# Shaping a nanobody against a cyanobacterial aspartyl protease

The target is an aspartyl protease from Cyanobacteriota, or possibly one domain of it. The site lies mostly on beta strands, with contributions from a loop and a helix.

Target sequence: MQGSLGENNELLFEIRLVTTDGIDFTIDAMLDTGFSGWLTLDIQDLDGLDVQYIGTQNMQLATGEEVEFNLYTGSIYFDRQEVNIIIHAALGIPQVLLGRQLLINRRLVVDISSSILTLGETTES

Starting sequence of the binder, a 113-residue nanobody: EVQLVESGGGVVQPGGSLRLSCVASRILSDNFVMAWYRQTPGNQRDWLATIISDGTTNYADSVKGRFTVSRDNAKNTVYLQMNSLRPEDTALYYCRDFFNDYWGQGTLVTVSS

Folding the sequences together gives this model.
């Protein structure tokens, strides 16, 4: 899977969000290796998505701020595969974040000097 | 493959208690999300409770204070303790493993006077 670098070298990967009406849409999401889940969204961005509420979770952000996230089940297409995920949603989330759950059994390669960002299969050891 | 087996359903009077069990056929990983749902005929499955591997629990408003979800790490089992049962709690109860996208077969709870 190829990613792209944002203007400030944000690590961006494309995802496709699954909607209730079947008209899915594609966005760039920023990889945050400090986030232990799958996907973070603003609550207002959930409108029209095919998701189901399953509760809340308190998490500490990198700033040290504690935030209560609403949790939803849903699915996305990531690396051309449909993946069942838990979405963390709160009000005032400025960017869509991808977390470490999407890196499981994957190899992340980041080379800023060569503008390389890839997510592939793990190499056998 | 993961197989989920619910048990502990039965017939109980209003105000009674039951404990449901959900046993996974293999050891749950360090990173799991398990939930309980219930379904009445002709309706979608309703979410009731979630337990996450870090110990976080969540409940639907309709069962908060009456139902408790827990896990026994040694037994690879998730429980739903149901107290103060009401006739409207009559349903088929399922557990779900989100990471494997797997449902159990369900266990029937009947609350009748």
């Amino acid at each position: 899977m190829q990613g792209s670098l944002g203007e400030n070298n944000e690590l961006l990967f494309e995802i496709r969000l699954v909607t209730t009406d079947g008209i899915d849409f594609t966005i760039d999401a920023m990889l945050d290796t400090g986030f232990s889940g799958w996907l973070t969204l603003d609550i207002q961005d959930l409108d029209g998505l095919d998701v189901q509420y399953i509760g809340t979770q308190n998490m500490q952000l990198a700033t040290g701020e504690e935030v209560e996230f609403n949790l939803y089940t849903g699915s996305i297409y990531f690396d051309r595969q449909e993946v069942n995920i838990i979405i963390h949603a709160a009000l005032g989330i400025p960017q869509v974040l991808l977390g470490r759950q999407l890196l499981i059994n994957r190899r992340l390669v980041v080379d800023i000097s060569s503008s390389i960002l890839t997510l592939g299969e793990t190499t056998e050891s | 493959e993961v197989q989920l087996v619910e048990s502990g359903g039965g017939v109980v009077q209003p105000g009674g208690s039951l404990r449901l069990s959900c046993v996974a056929s293999r050891i749950l990983s360090d990173n799991f999300v398990m939930a309980w749902y219930r379904q009445t005929p002709g309706n979608q499955r309703d979410w009731l409770a979630t337990i996450i591997s870090d110990g976080t629990t969540n409940y639907a408003d309709s069962v908060k204070g009456r139902f408790t979800v827990s896990r026994d790490n040694a037994k690879n089992t998730v429980y739903l303790q149901m107290n103060s049962l009401r006739p409207e709690d009559t349903a088929l109860y399922y557990c779900r493993d989100f990471f494997n996208d797997y449902w159990g077969q369900g266990t029937l709870v009947t609350v009748s006077s």

None of these binders has been made or tested, so all structures and binding effects are predictions. Numbering is sequential along each chain and follows no antibody scheme. Each step alters the best design so far, called the reference, and is compared with it.

## Step 1

Would you expect T to S at position 56 and F to M at position 99 to loosen this binder's hold on the target?

Yes, the predicted hold loosens. CDR2 loses a methyl group, and CDR3 trades a ring for a flexible chain. Neither the start nor this variant docks reliably, so contacts cannot explain the difference. The start remains the reference.

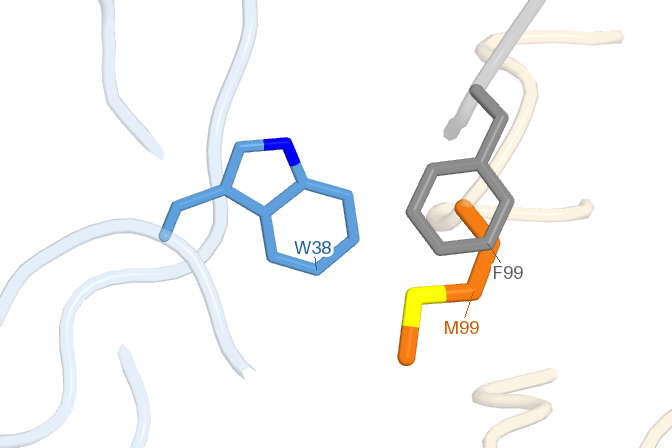
F to M at position 99 with target W38, showing the old side chain in gray, the new in orange and the target residue in blue. In every panel, a dashed line is a polar contact in that particular model; only those that persist from model to model count as bonds in the text.

## Step 2

Is the interaction likely to be reinforced by N to L at position 58 and R to P at position 96?

No, it is predicted to be undermined. Leucine removes a polar amide from CDR2, while proline removes a charge and constrains the base of CDR3. With no dependable placement on the target, the cause stays open, and both are dropped.

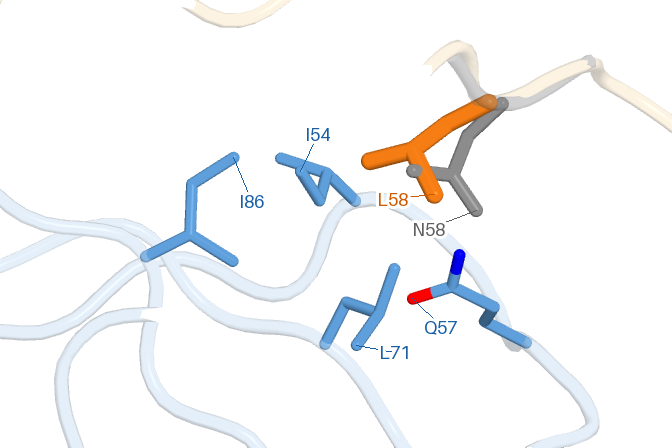
An overlay of N to L at position 58, with target I54, Q57, L71 and I86.

## Step 3

Quick sanity check on F to H at position 98: gain, loss, or wash?

A large predicted gain, giving a new reference. The binder now docks convincingly, with its CDR3 residue H98 against target Q52, I54 and T73 and hydrogen-bonded to T73. Histidine keeps a flat ring but adds nitrogens that can form hydrogen bonds, which probably suits this partly polar patch.

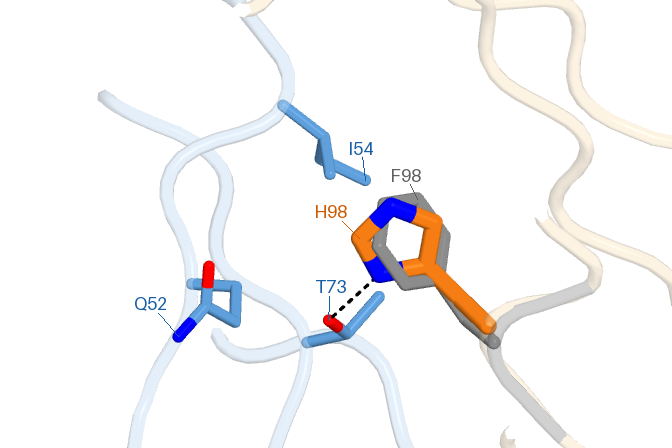
An overlay of F to H at position 98, with target Q52, I54 and T73.

## Step 4

Would T to Y at position 50 and R to L at position 96 likely compromise the binder's hold?

Yes, the modelled hold suffers badly. In the reference, T50 of CDR2 rests on target I54 and hydrogen-bonds to its backbone, while binder R96 grazes target Q52. The variant has no reliable placement and is discarded. Tyrosine may be too bulky for threonine's niche, though either substitution could be responsible.

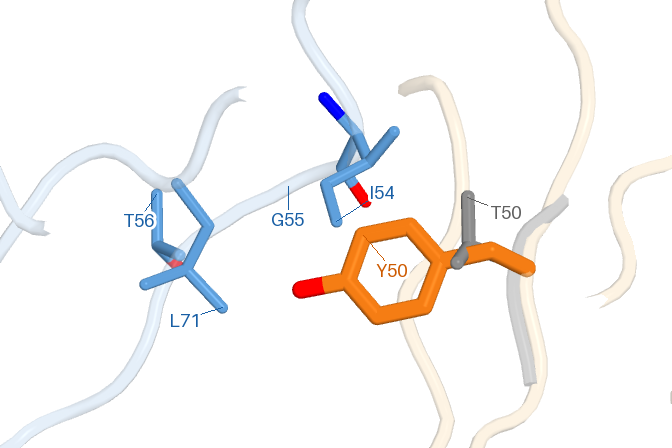
An overlay of T to Y at position 50, with target I54, G55, T56 and L71.

## Step 5

Would you expect N to W at position 31 to loosen the hold?

Yes, it is predicted to loosen greatly. N31 in CDR1 lies against target W38 and hydrogen-bonds to Q101 on the target's helix. With tryptophan, docking becomes uncertain, perhaps because the large ring crowds W38 and cannot reproduce the amide's bond. N31 stays.

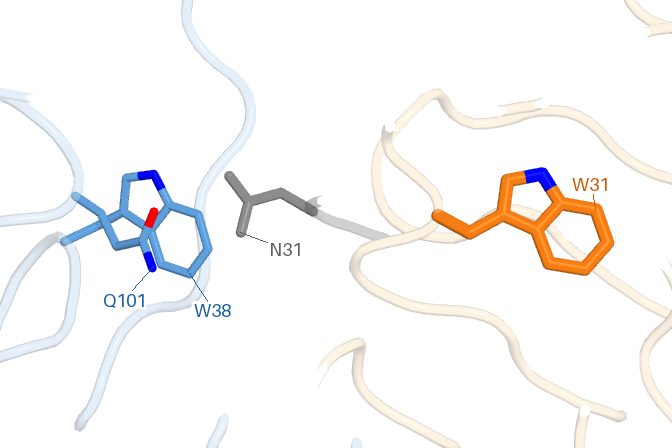
An overlay of N to W at position 31, with target W38 and Q101.

## Step 6

Is the interaction likely to be reinforced by T to I at position 50 and R to F at position 96?

No, it is computed to be severely undermined. No clear binding mode survives, and the reference stands. Isoleucine branches like threonine but lacks a hydroxyl to bond with the backbone of target I54. Losing that bond could explain step 4 too, but both variants also put a hydrophobic residue at position 96.

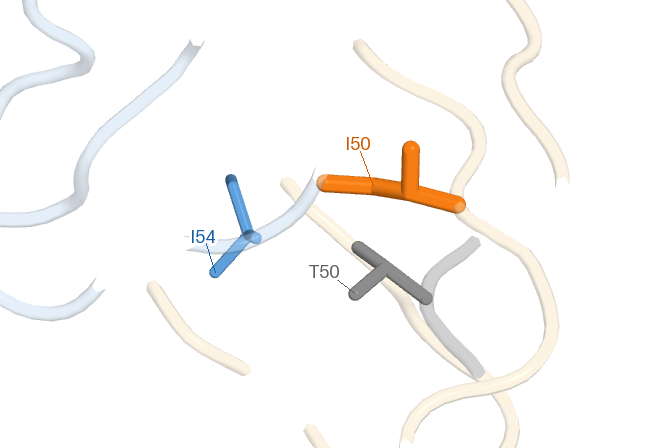
T to I at position 50, with target I54.

## Step 7

Quick check on D to N at position 54 and F to L at position 99: gain, loss, or wash?

A large predicted loss. The reference's D54, in CDR2, only brushes target Q57, whereas its F99 nestles among target W38, N84, I85 and I86 and bonds to N84 through its own backbone. The variant cannot be placed reliably and is dropped. The lost charge, the lost ring or both may matter.

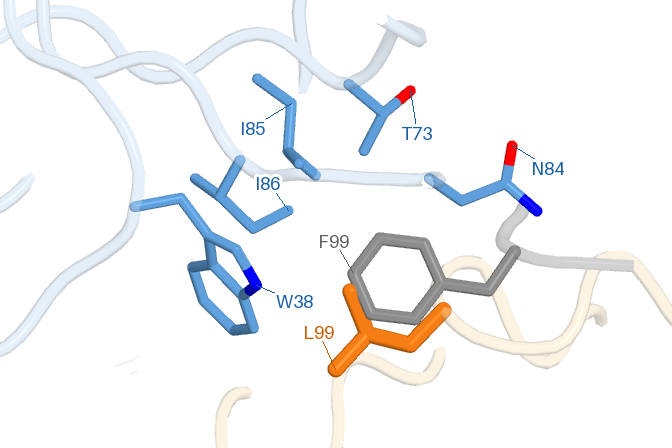
F to L at position 99, with target W38, T73, N84, I85 and I86.

## Step 8

Would V to F at position 33 and F to I at position 99 likely compromise the hold?

Unlikely; the modelled hold tightens, and both enter the reference. In CDR1, V33 touches target I54, T73 and I86, while F33 reaches L71 in place of T73. Binder I99 keeps only target W38 among the former ring's partners.

The binder also shifts. Its R45 gains a backbone hydrogen bond to target Q52, its I52 moves from target I86 to Q57, and its H98 meets target I86. Binder N31 and T50 ease away from target W38 and I54, respectively. A ring at position 33 may cover the hydrophobic strand surface better, but neither substitution can be credited alone.

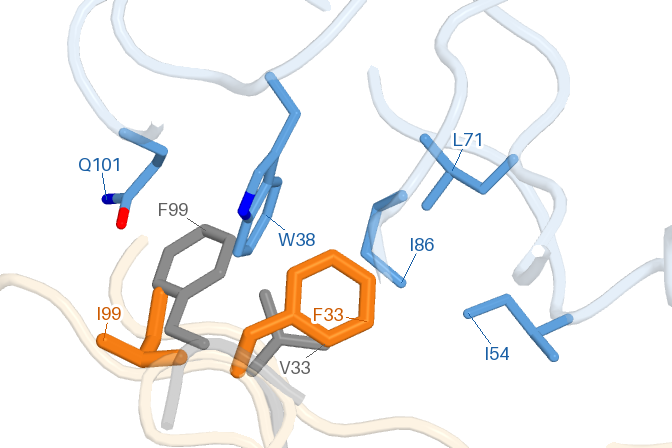
An overlay of F to I at position 99 and V to F at position 33, with target W38, I54, L71, I86 and Q101.

## Step 9

Would you expect N to S at position 58 and R to N at position 96 to loosen the hold?

No, the predicted hold tightens, and both are carried forward. Like the asparagine it replaces, S58 touches target G55 and hydrogen-bonds to the backbone of target T56, though it no longer packs against T56. Position 96 gives up a hydrogen bond to target T73 and keeps no lasting contact.

Elsewhere, binder F33 trades target I54 for W38, binder T50 returns to I54, and binder H98 bonds to the backbone of target G74. Binder R45 and D101 lose their bonds to target Q52 and N84. Smaller side chains may let the central residues settle better.

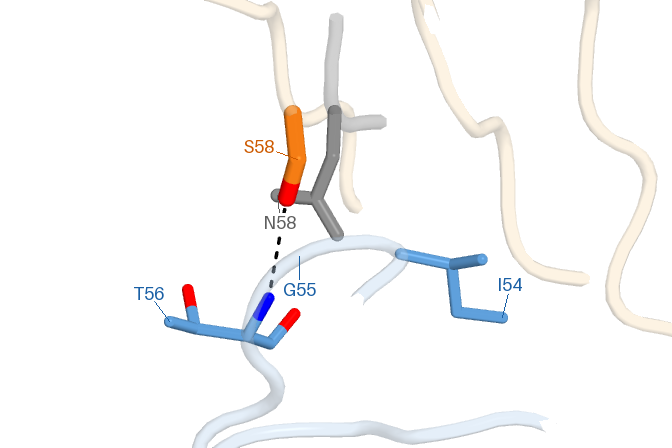
N to S at position 58, with target I54, G55 and T56.

## Step 10

Is the interaction likely to be reinforced by D to E at position 54 and I to V at position 99?

No, it is predicted to be much weaker, so neither is kept. Binder E54 preserves aspartate's hydrogen bond to target Q57 and adds packing there. However, the reference's I99 now spans target W38, I85 and I86, and valine reaches only W38. Binder H98 also loses its bonds to target G74 and N84. The shorter valine may underfill this patch, although glutamate could share the blame.

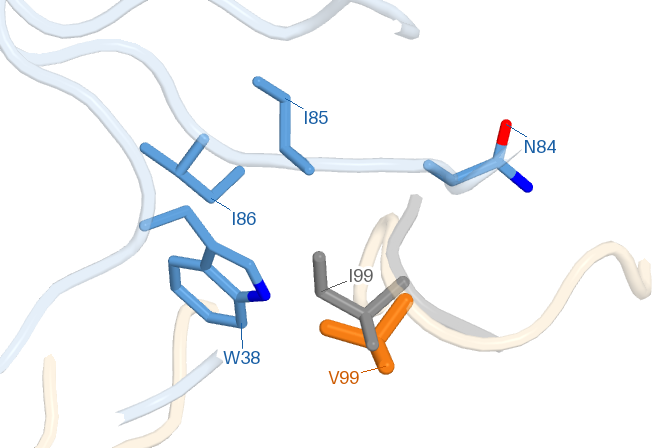
I to V at position 99, with target W38, N84, I85 and I86.

## Step 11

Quick sanity check on I to Y at position 52 and I to P at position 99: gain, loss, or wash?

A heavy computed loss, leaving the reference unchanged. I52 in CDR2 sits against target Q57 and L71, where tyrosine may not fit. Proline could distort CDR3 where it meets target W38, I85 and I86. The variant has no trustworthy docking to confirm either idea.

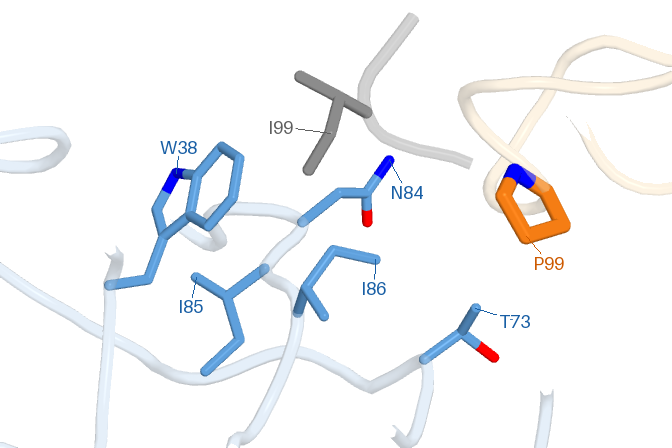
An overlay of I to P at position 99, with target W38, T73, N84, I85 and I86.

## Step 12

Would I to L at position 99 and D to R at position 101 likely compromise the hold?

Yes, the predicted hold weakens, and both are set aside. Leucine retains target W38 and I85 but misses I86, and binder H98 loses packing with target G74 and N84 and a bond to the I85 backbone. Binder position 101, also in CDR3, skims target N84 with either charge. Isoleucine's branching may fit better, though the charge reversal could also contribute.

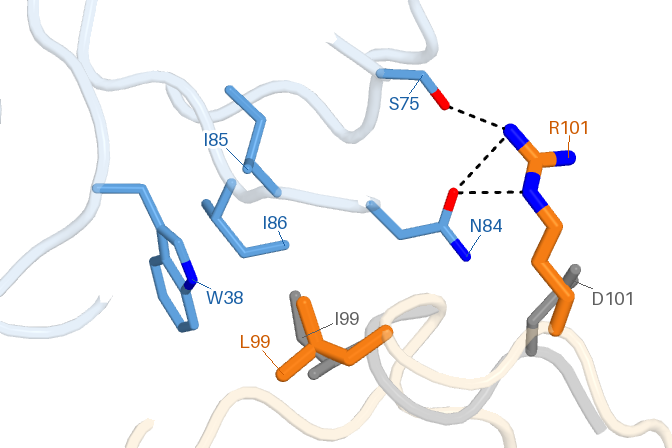
I to L at position 99 and D to R at position 101, with target W38, S75, N84, I85 and I86.

## Step 13

Would you expect F to L at position 33 and I to S at position 52 to loosen the hold?

Yes, the modelled hold loosens sharply. The reference's F33 contacts target W38, L71, I86 and H88, and its I52 also leans on L71. Shrinking both probably strips hydrophobic cover from this surface. The variant finds no settled position and is dropped.

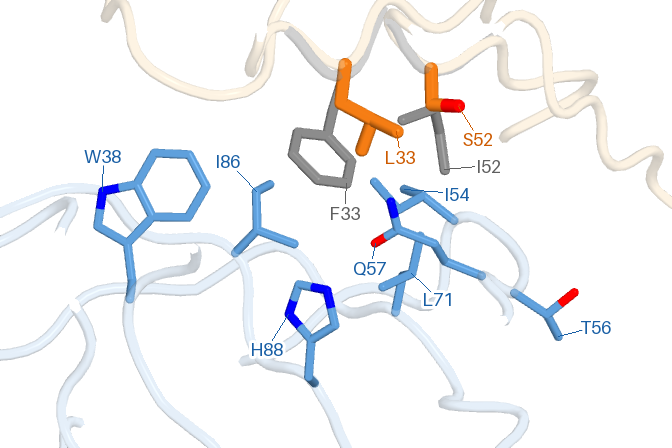
An overlay of F to L at position 33 and I to S at position 52, with target residues including W38, Q57, L71, I86 and H88.

## Step 14

Is the interaction likely to be reinforced by D to N at position 54 alone?

No, it is predicted to be greatly undermined, so D54 stays. Aspartate hydrogen-bonds to target Q57, whereas the similarly sized asparagine hardly meets it. A charged carboxylate is probably the better acceptor for glutamine's amide, which may also bear on step 7. The bond is no guarantee, however, since the variant in step 10 keeps it.

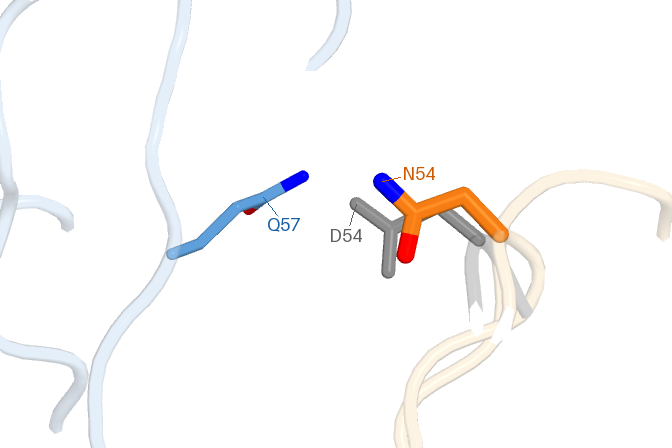
D to N at position 54, with target Q57.

## Step 15

Quick check on F to I at position 33 and H to S at position 98: gain, loss, or wash?

A large predicted loss, and the reference holds. Its H98 lies against target T73, G74 and N84, hydrogen-bonds to the G74 and I85 backbones, and bonds to N84 through its own backbone. Serine is probably too short to span that network, and isoleucine lacks the broad face of binder F33. With both rings gone, no convincing complex emerges.

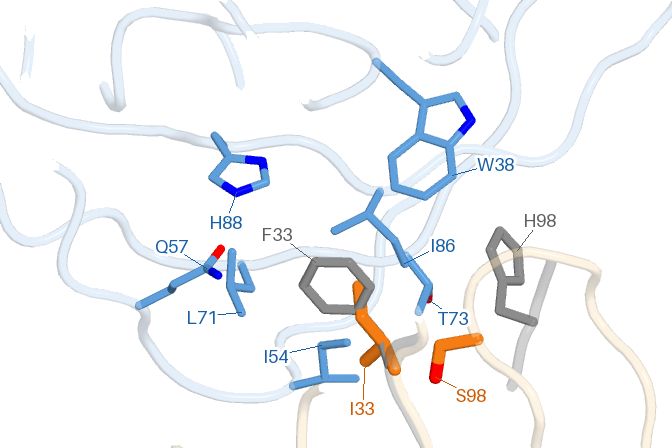
An overlay of F to I at position 33 and H to S at position 98, with target residues including W38, L71, T73, I86 and H88.

## Step 16

Would F to G at position 33 and S to I at position 58 likely compromise the hold?

Yes, the computed hold is far weaker, and neither is kept. The binder docks differently: G33 loses the ring's partners and merely grazes target Q101, while I58 rests on target L71 instead of G55 and T56. Removing both a hydrophobic anchor and a bonding hydroxyl plausibly explains the move.

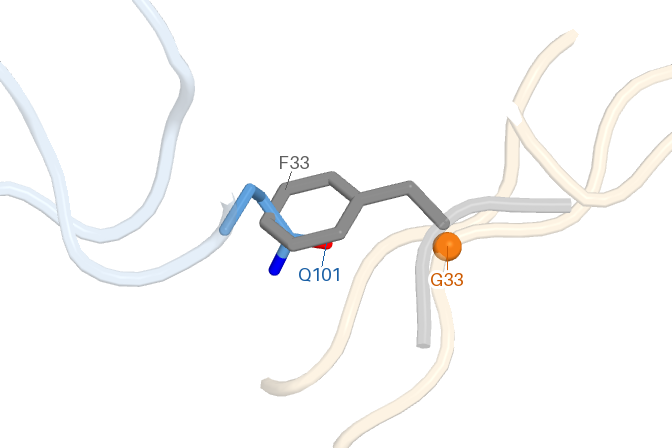
An overlay of F to G at position 33, with target Q101.

## What this target wants from a binder

The best design is the one from step 9, predicted to bind far better than the start. It carries V to F at position 33, N to S at position 58, R to N at position 96, F to H at position 98 and F to I at position 99.

Final sequence: EVQLVESGGGVVQPGGSLRLSCVASRILSDNFFMAWYRQTPGNQRDWLATIISDGTTSYADSVKGRFTVSRDNAKNTVYLQMNSLRPEDTALYYCNDHINDYWGQGTLVTVSS

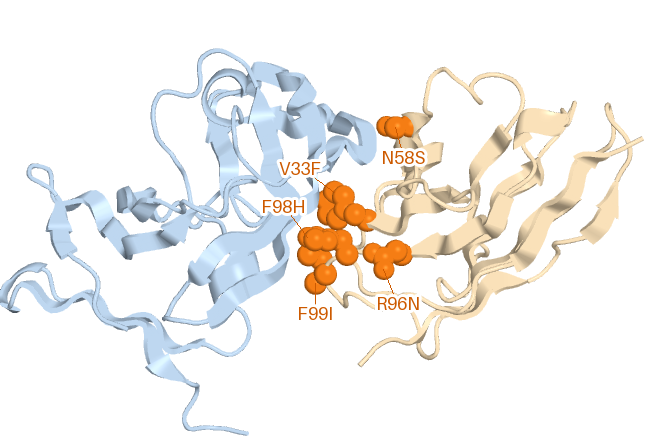
The whole final complex, with the target pale blue, the binder pale orange and side chains that differ from the start as orange spheres.

The predictions favor a hydrophobic center flanked by hydrogen bonds, many to the target's backbone. Histidine at binder position 98 has the clearest support. An aromatic ring at 33 and isoleucines at 52 and 99 cover target W38, L71, I85 and I86, while the binder's framework W47 lies across target Y53, I54 and G55.

Around that center, the predictions favor compact polar side chains: N31 beside target Q101, T50 and S58 bonding to the backbones of target I54 and T56, and a charged D54 facing target Q57. They disfavor tryptophan at 31 and asparagine at 54. Less certainly, because the evidence comes from paired substitutions, they also disfavor removing the ring at 33 or 98, losing the hydroxyl at 50, placing a hydrophobic residue at 58, or replacing either isoleucine.